# Reshaping a minibinder against Cro

The binder covered a surface of regulatory protein 30 (Cro), from Enterobacterales, made of a short loop and neighbouring helices. Hydrophobic side chains lay there beside positively charged ones.

Target sequence: MINKKSQSSTPLEKAINAVGGSQKVLAEKVGVTPQAINMLKKRGGTLPVKKMRKYEEVTGLPREVLYPGIFAA

Starting 74-residue minibinder: SMNIEERAKRIFDEVMEDALDVMGYKGKKREELRKIFKEKFYPLALKKAKTLDDEDLEEFLAEKFVKILVRYLQ

Folding the sequences together gives this model.
């Protein structure tokens, strides 16, 4: 059951990596609390759509990477 | 009722315009999409405003609008 596939990391994990690997740094740059980032992690690592522009700006990642359930399918 | 209705309208309009901006719609097509979104989703936004706080209502609507816009382009 536990499949650790680094190549299938969540959008949240990709966003954290894009800012240097720190959840705290991501939270600061996006303008949310560290608890908000922890909540996203617990919910499966999907990013909130209402903050799409901010996540694109902060991470430099394309929306297809950040929101694959919406754009990549 | 008046507070809920005013709140729902404000949030609906803000989120709708942001979604249209994010997806790059302008001009006549944007006006057409506004009309469609208001007709199809404003009653749902009013209903959801009764139970969702601002943040959850914003996310509910943002996800709905962006998904429709992506599908509409295809």
């Amino acid at each position: 059951m536990i499949n650790k596939k680094s190549q299938s990391s969540t959008p949240l994990e990709k966003a954290i990596n894009a800012v240097g690997g720190s959840q705290k740094v991501l939270a600061e740059k996006v303008g949310v609390t560290p608890q908000a980032i922890n909540m996203l992690k617990k919910r499966g690592g999907t990013l909130p759509v209402k903050k799409m522009r901010k996540y694109e700006e902060v991470t430099g990642l394309p929306r297809e990477v950040l929101y694959p359930g919406i754009f990549a399918a | 009722s008046m507070n809920i209705e005013e709140r729902a309208k404000r949030i609906f309009d803000e989120v709708m315009e942001d979604a249209l901006d994010v997806m790059g719609y302008k001009g006549k097509k944007r006006e057409e999409l506004r009309k469609i979104f208001k007709e199809k989703f404003y009653p749902l936004a009013l209903k959801k405003a009764k139970t969702l706080d601002d943040e959850d209502l914003e996310e509910f609507l943002a996800e709905k609008f962006v998904k429709i816009l992506v599908r509409y382009l295809q």

The binder's helix 3 lay across target loop residues P48, V49 and K50 and reached target I70 and F71. Its helix 1 met target R53, R63 and F71. All structures and outcomes here were computed rather than measured, so real binding may differ.

## M23→F

The M23→F variant showed poorer predicted binding than the starting design. In helix 1, the methionine had rested against target F71, but with phenylalanine the binder could not be placed reliably. A rigid ring may have fitted badly where a flexible chain could adapt. The start remained the working design.

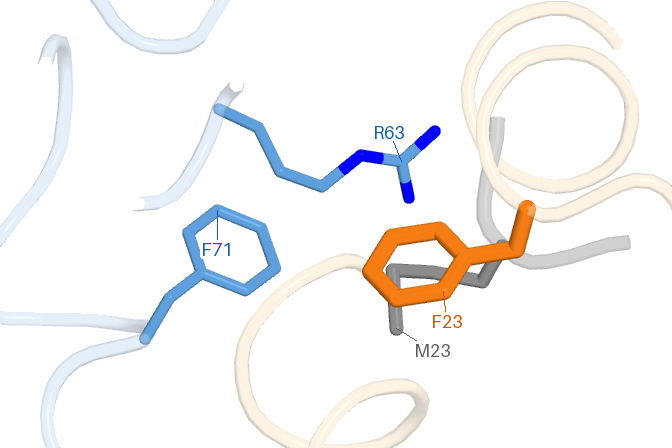
M23→F near target R63 and F71, with the old side chain gray, the new one orange and target residues blue. These views use one predicted model apiece and draw its polar contacts as dashes; a bond that most other predictions lack is treated as absent in the text.

## E55→D

For E55→D, the computed verdict was an improved binder. This helix 3 glutamate had made a backbone hydrogen bond with target K50. Aspartate kept that bond and added a salt bridge to the same lysine, probably because its shorter chain positioned the charge better. D55 entered the working design.

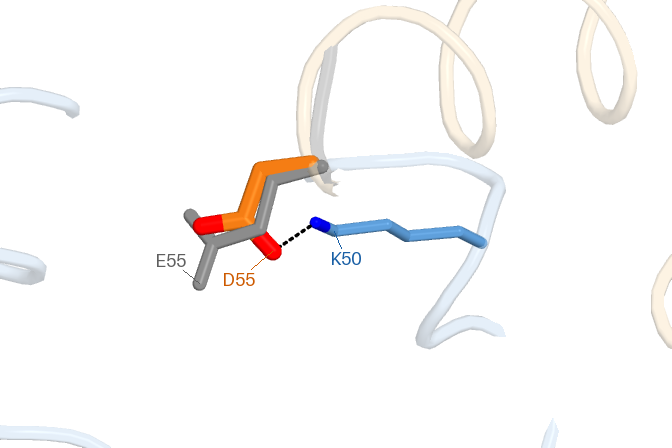
E55→D beside target K50.

## V22→A and L33→G

Together, V22→A and L33→G seemed to enhance predicted affinity. Like valine, alanine in helix 1 touched target R53 and made a backbone hydrogen bond with target R63. Position 33, in helix 2, had no lasting target contact before or after, and binder D21 lost its salt bridge to target R53. These contacts did not explain the gain, and neither change was tested alone. Both were carried forward.

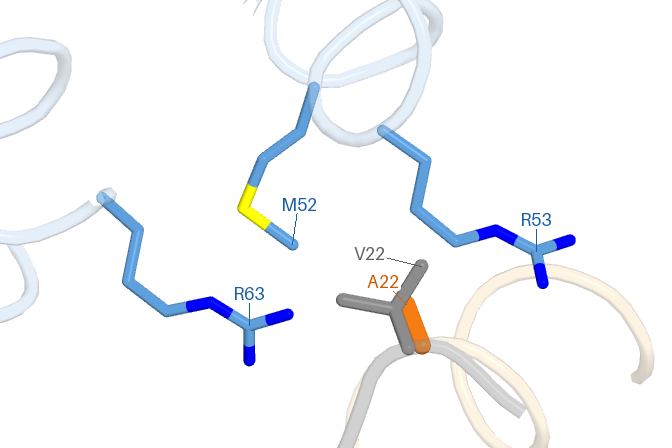
V22→A near target M52, R53 and R63.

## D21→E, E63→K and V66→L

Once D21→E, E63→K and V66→L were introduced, the modelled interaction weakened. Either acid at position 21 only grazed target R53. In helix 3, lysine at 63 loosened the contact with target V49, while leucine at 66 kept V49 but traded target F71 for M52 and I70. Binder D55 also lost its backbone hydrogen bond. Helix 3 may have sat less well, and the changes were dropped.

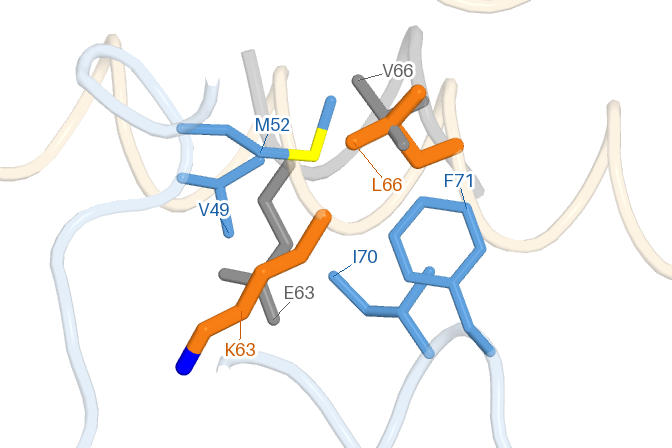
V66→L and E63→K with target V49, M52, I70 and F71.

## D55→T

Carrying D55→T, the binder was predicted to be far weaker than the working design. Aspartate had held target K50 through a salt bridge and a backbone hydrogen bond, and threonine kept neither. A neutral side chain cannot pair charges with lysine, and threonine's branching may also have disturbed the local backbone. D55 stayed.

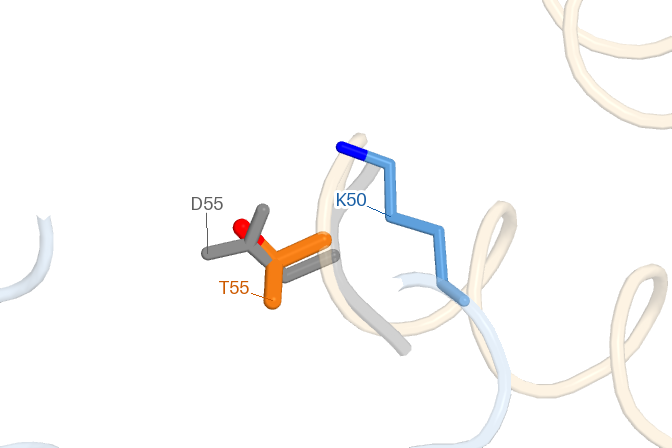
D55→T beside target K50.

## D18→V, E58→Y and K67→L

The variant with D18→V, E58→Y and K67→L showed much poorer predicted binding. Binder D18 in helix 1 and E58 in helix 3 had formed salt bridges with target R53 and K50, respectively, while binder K67 had leaned on target I70. No dependable arrangement of the complex emerged afterwards. Removing two acids from a basic surface was a plausible cause, and the variant was set aside.

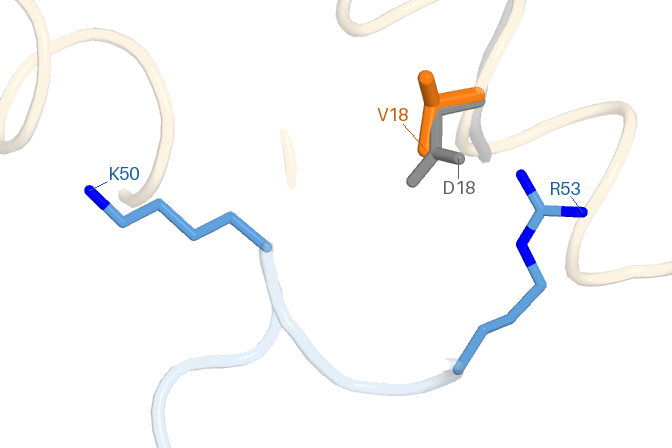
D18→V, laid onto the working design's pose, with target K50 and R53.

## D21→F and E58→Y

For D21→F with E58→Y, the prediction was a severely impaired binder. Phenylalanine settled against target R53, which aspartate had only skimmed, and tyrosine replaced the salt bridge to target K50 with simple packing. That lysine also lost its hydrogen bond with binder D55 and its contact with binder A62. New contacts with target M52 and I70 apparently could not compensate, and neither change was kept.

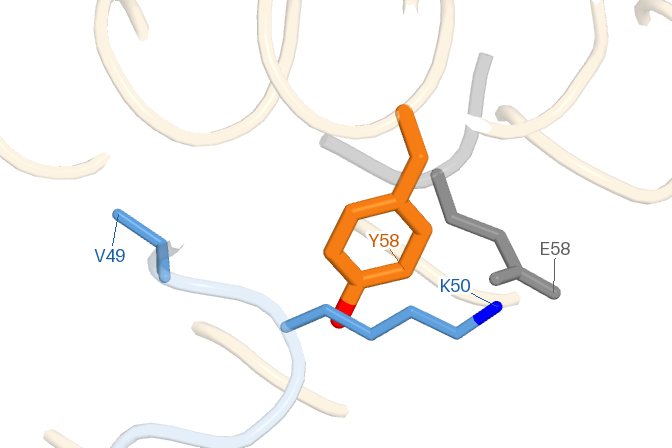
E58→Y beside target V49 and K50.

## E6→K

E6→K seemed to leave predicted affinity about the same. Neither side chain at this helix 1 position engaged the target steadily, which probably explained why a charge reversal mattered so little. The working design retained E6.

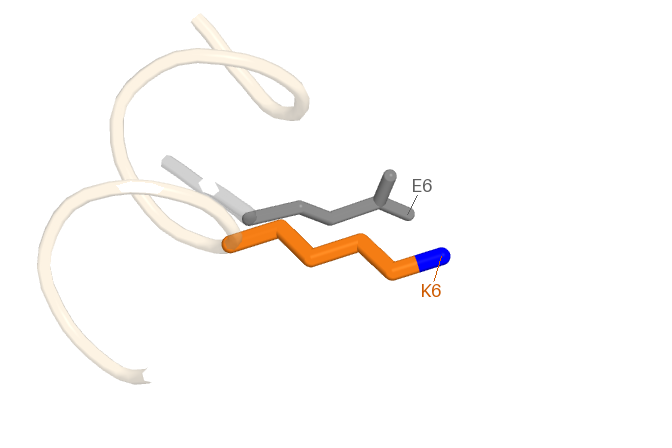
E6→K, with no target residue near enough to draw.

## D18→W, A22→Q and E63→Y

With D18→W, A22→Q and E63→Y in place, the computed interaction weakened. Tryptophan gave up the salt bridge to target R53 and lay against target V49 and K50. Glutamine lost alanine's contacts, while tyrosine touched target I70 as well as V49.

Elsewhere, binder M23 left target F71 and binder D55 lost both bonds to target K50, although new contacts included a salt bridge from binder D56 to target R43. Such scattered effects suggested that the whole binder had shifted. The changes were discarded.

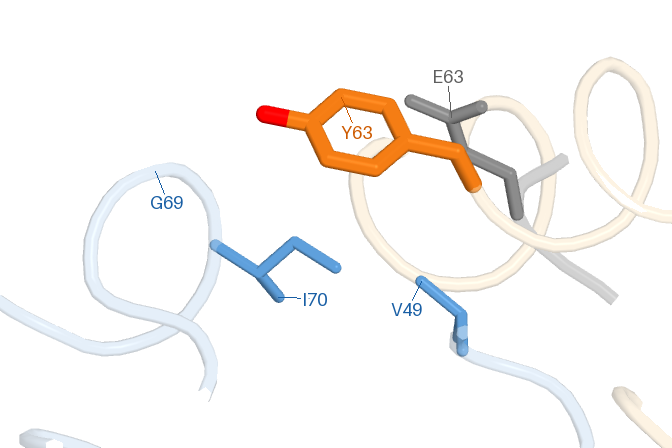
E63→Y with target V49, G69 and I70.

## D18→E and V66→A

Carrying D18→E and V66→A, the binder was expected to be far weaker than the working design. Glutamate preserved the salt bridge to target R53. Alanine, however, touched only target I70, where valine had spanned target V49 and F71. An underfilled hydrophobic patch seemed the likelier cause, though the changes were not tested separately. Neither was retained.

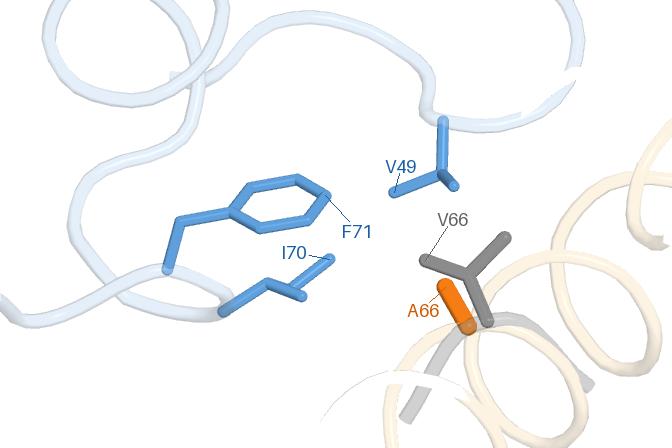
V66→A with target V49, I70 and F71.

## E59→K

The E59→K variant showed much poorer binding in the prediction. This helix 3 glutamate had lain against target P48 and V49 and hydrogen-bonded to the backbone of target V49 and K50. With lysine, the binder's placement became uncertain. Lysine's side chain cannot accept hydrogen bonds from backbone amides, and the basic surface probably repelled it. E59 stayed.

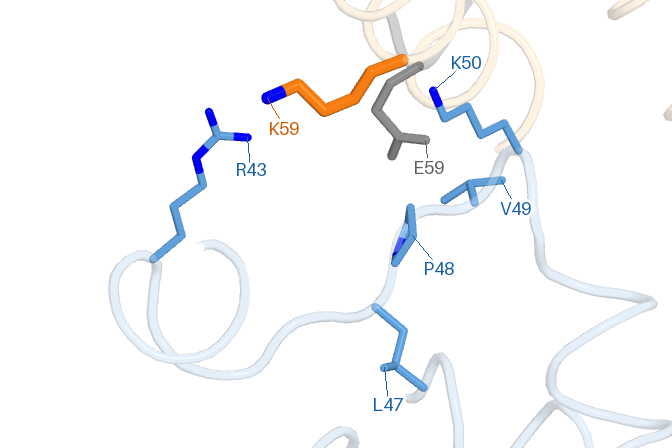
E59→K, laid onto the working design's pose, with target R43, L47, P48, V49 and K50.

## A22→D and V66→I

For A22→D with V66→I, the modelled verdict was an impaired binder. Aspartate kept the backbone hydrogen bond to target R63, touched target M52 and formed a salt bridge with target R53. Isoleucine retained valine's partners, but binder E63 lost contact with target V49. The contacts gave no clear reason for the decline, and an extra salt bridge did not guarantee a gain. Both changes were dropped.

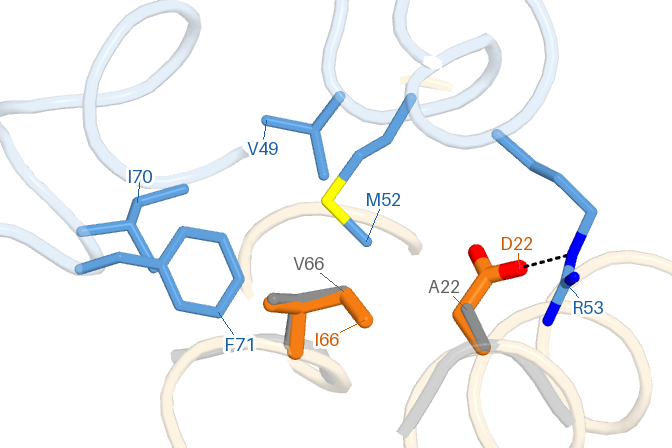
V66→I and A22→D with target V49, M52, R53, I70 and F71.

## A22→G, A62→S and R71→I

A22→G, A62→S and R71→I together seemed to diminish predicted affinity sharply. Binder A22 had met target R53 and R63. In helix 3, A62 had nestled against target V49 and K50, and R71 had scarcely reached target G69. The variant gave no trustworthy pose. Glycine may have loosened helix 1, or serine's hydroxyl may have suited a snug site poorly. The working design stood.

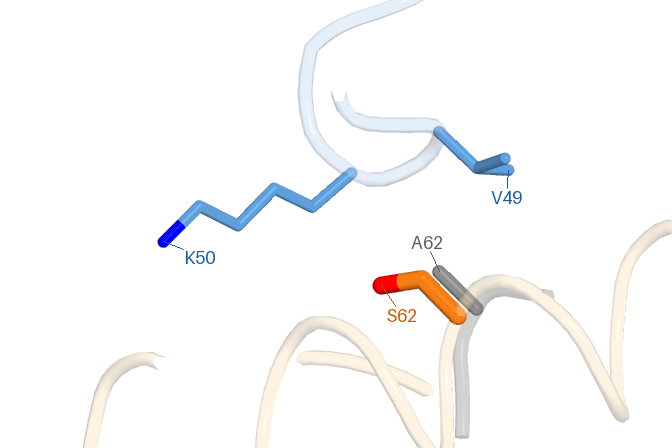
A62→S beside target V49 and K50.

## A62→T and E63→R

Once A62→T and E63→R were introduced, the predicted interaction weakened greatly. Both original residues had rested on target V49, and the new complex was too uncertain to read. Threonine may have crowded the target loop, while arginine brought positive charge toward an already basic surface. Neither was kept.

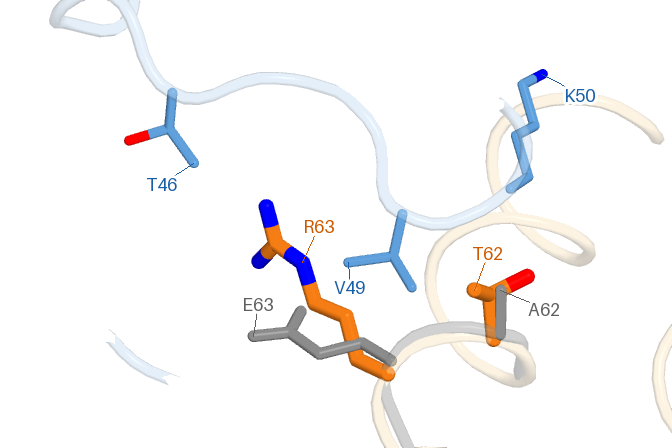
E63→R and A62→T, laid onto the working design's pose, with target T46, V49 and K50.

## E59→D

Carrying E59→D, the binder was predicted to be weaker than the working design. Aspartate touched target K50 and formed a salt bridge with it, but lost glutamate's hydrogen bonds to the loop backbone and its packing on target P48 and V49. Binder D55 lost its backbone hydrogen bond too. Position 59 thus appeared to need reach as well as negative charge, and glutamate stayed.

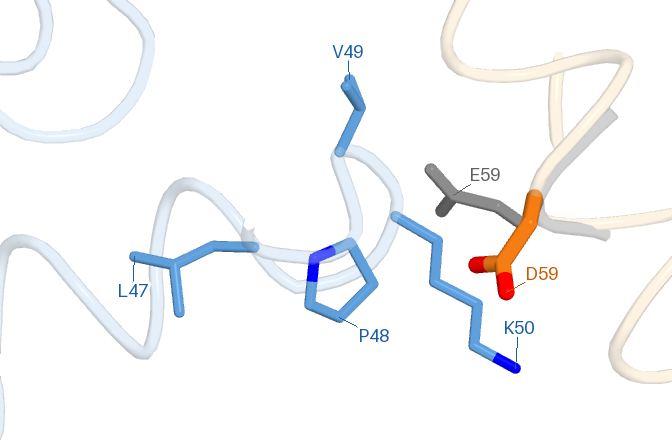
E59→D with target L47, P48, V49 and K50.

## Y25→F, F37→L and E63→V

The variant with Y25→F, F37→L and E63→V showed better predicted binding. Binder positions 25, in a loop, and 37, in helix 2, made no stable target contact in either form. Valine at 63 kept the contact with target V49, and binder V66 gained one with target I70. A nonpolar neighbour may have suited target V49 better, though the other changes could have helped through the binder's fold. All three were carried forward.

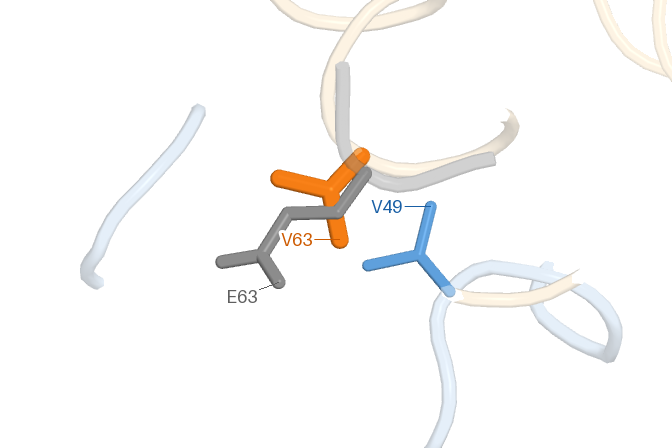
E63→V beside target V49.

## The resulting design

The best design combined V22→A, Y25→F, L33→G, F37→L, E55→D and E63→V. Its predicted binding was far better than the start's, and its interface was modelled with confidence. In that structure, binder D21 rather than D18 formed the salt bridge to target R53.

Final sequence: SMNIEERAKRIFDEVMEDALDAMGFKGKKREEGRKILKEKFYPLALKKAKTLDDDDLEEFLAVKFVKILVRYLQ

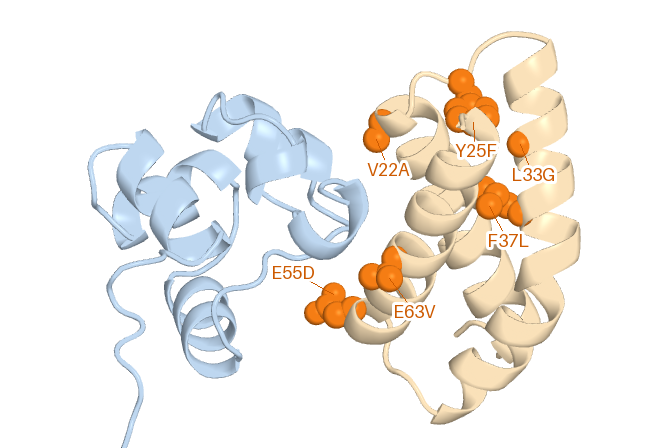
The final complex, with the target pale blue, the binder pale orange and side chains that differ from the start as orange spheres.

## What Cro wants from a binder

The predictions favored well-placed acids on the binder: D55 and E58 at target K50, a helix 1 aspartate at target R53, and E59 reaching the backbone of target V49 and K50. The evidence was clearest for D55 and E59, which were changed singly.

They also favored compact nonpolar residues, with binder A62, V63, V66 and V70 covering target V49, I70 and F71. In helix 1, they preferred a small A22 beside target R53 and a flexible M23 against target F71.

The changes to avoid were shortening E59 or reversing its charge, replacing D55 with threonine, and putting phenylalanine at 23. With less certainty, because the changes came in groups, the predictions also disfavored tyrosine at 58, polar residues at 62, positive charge at 63, and enlarging or shrinking the valine at 66.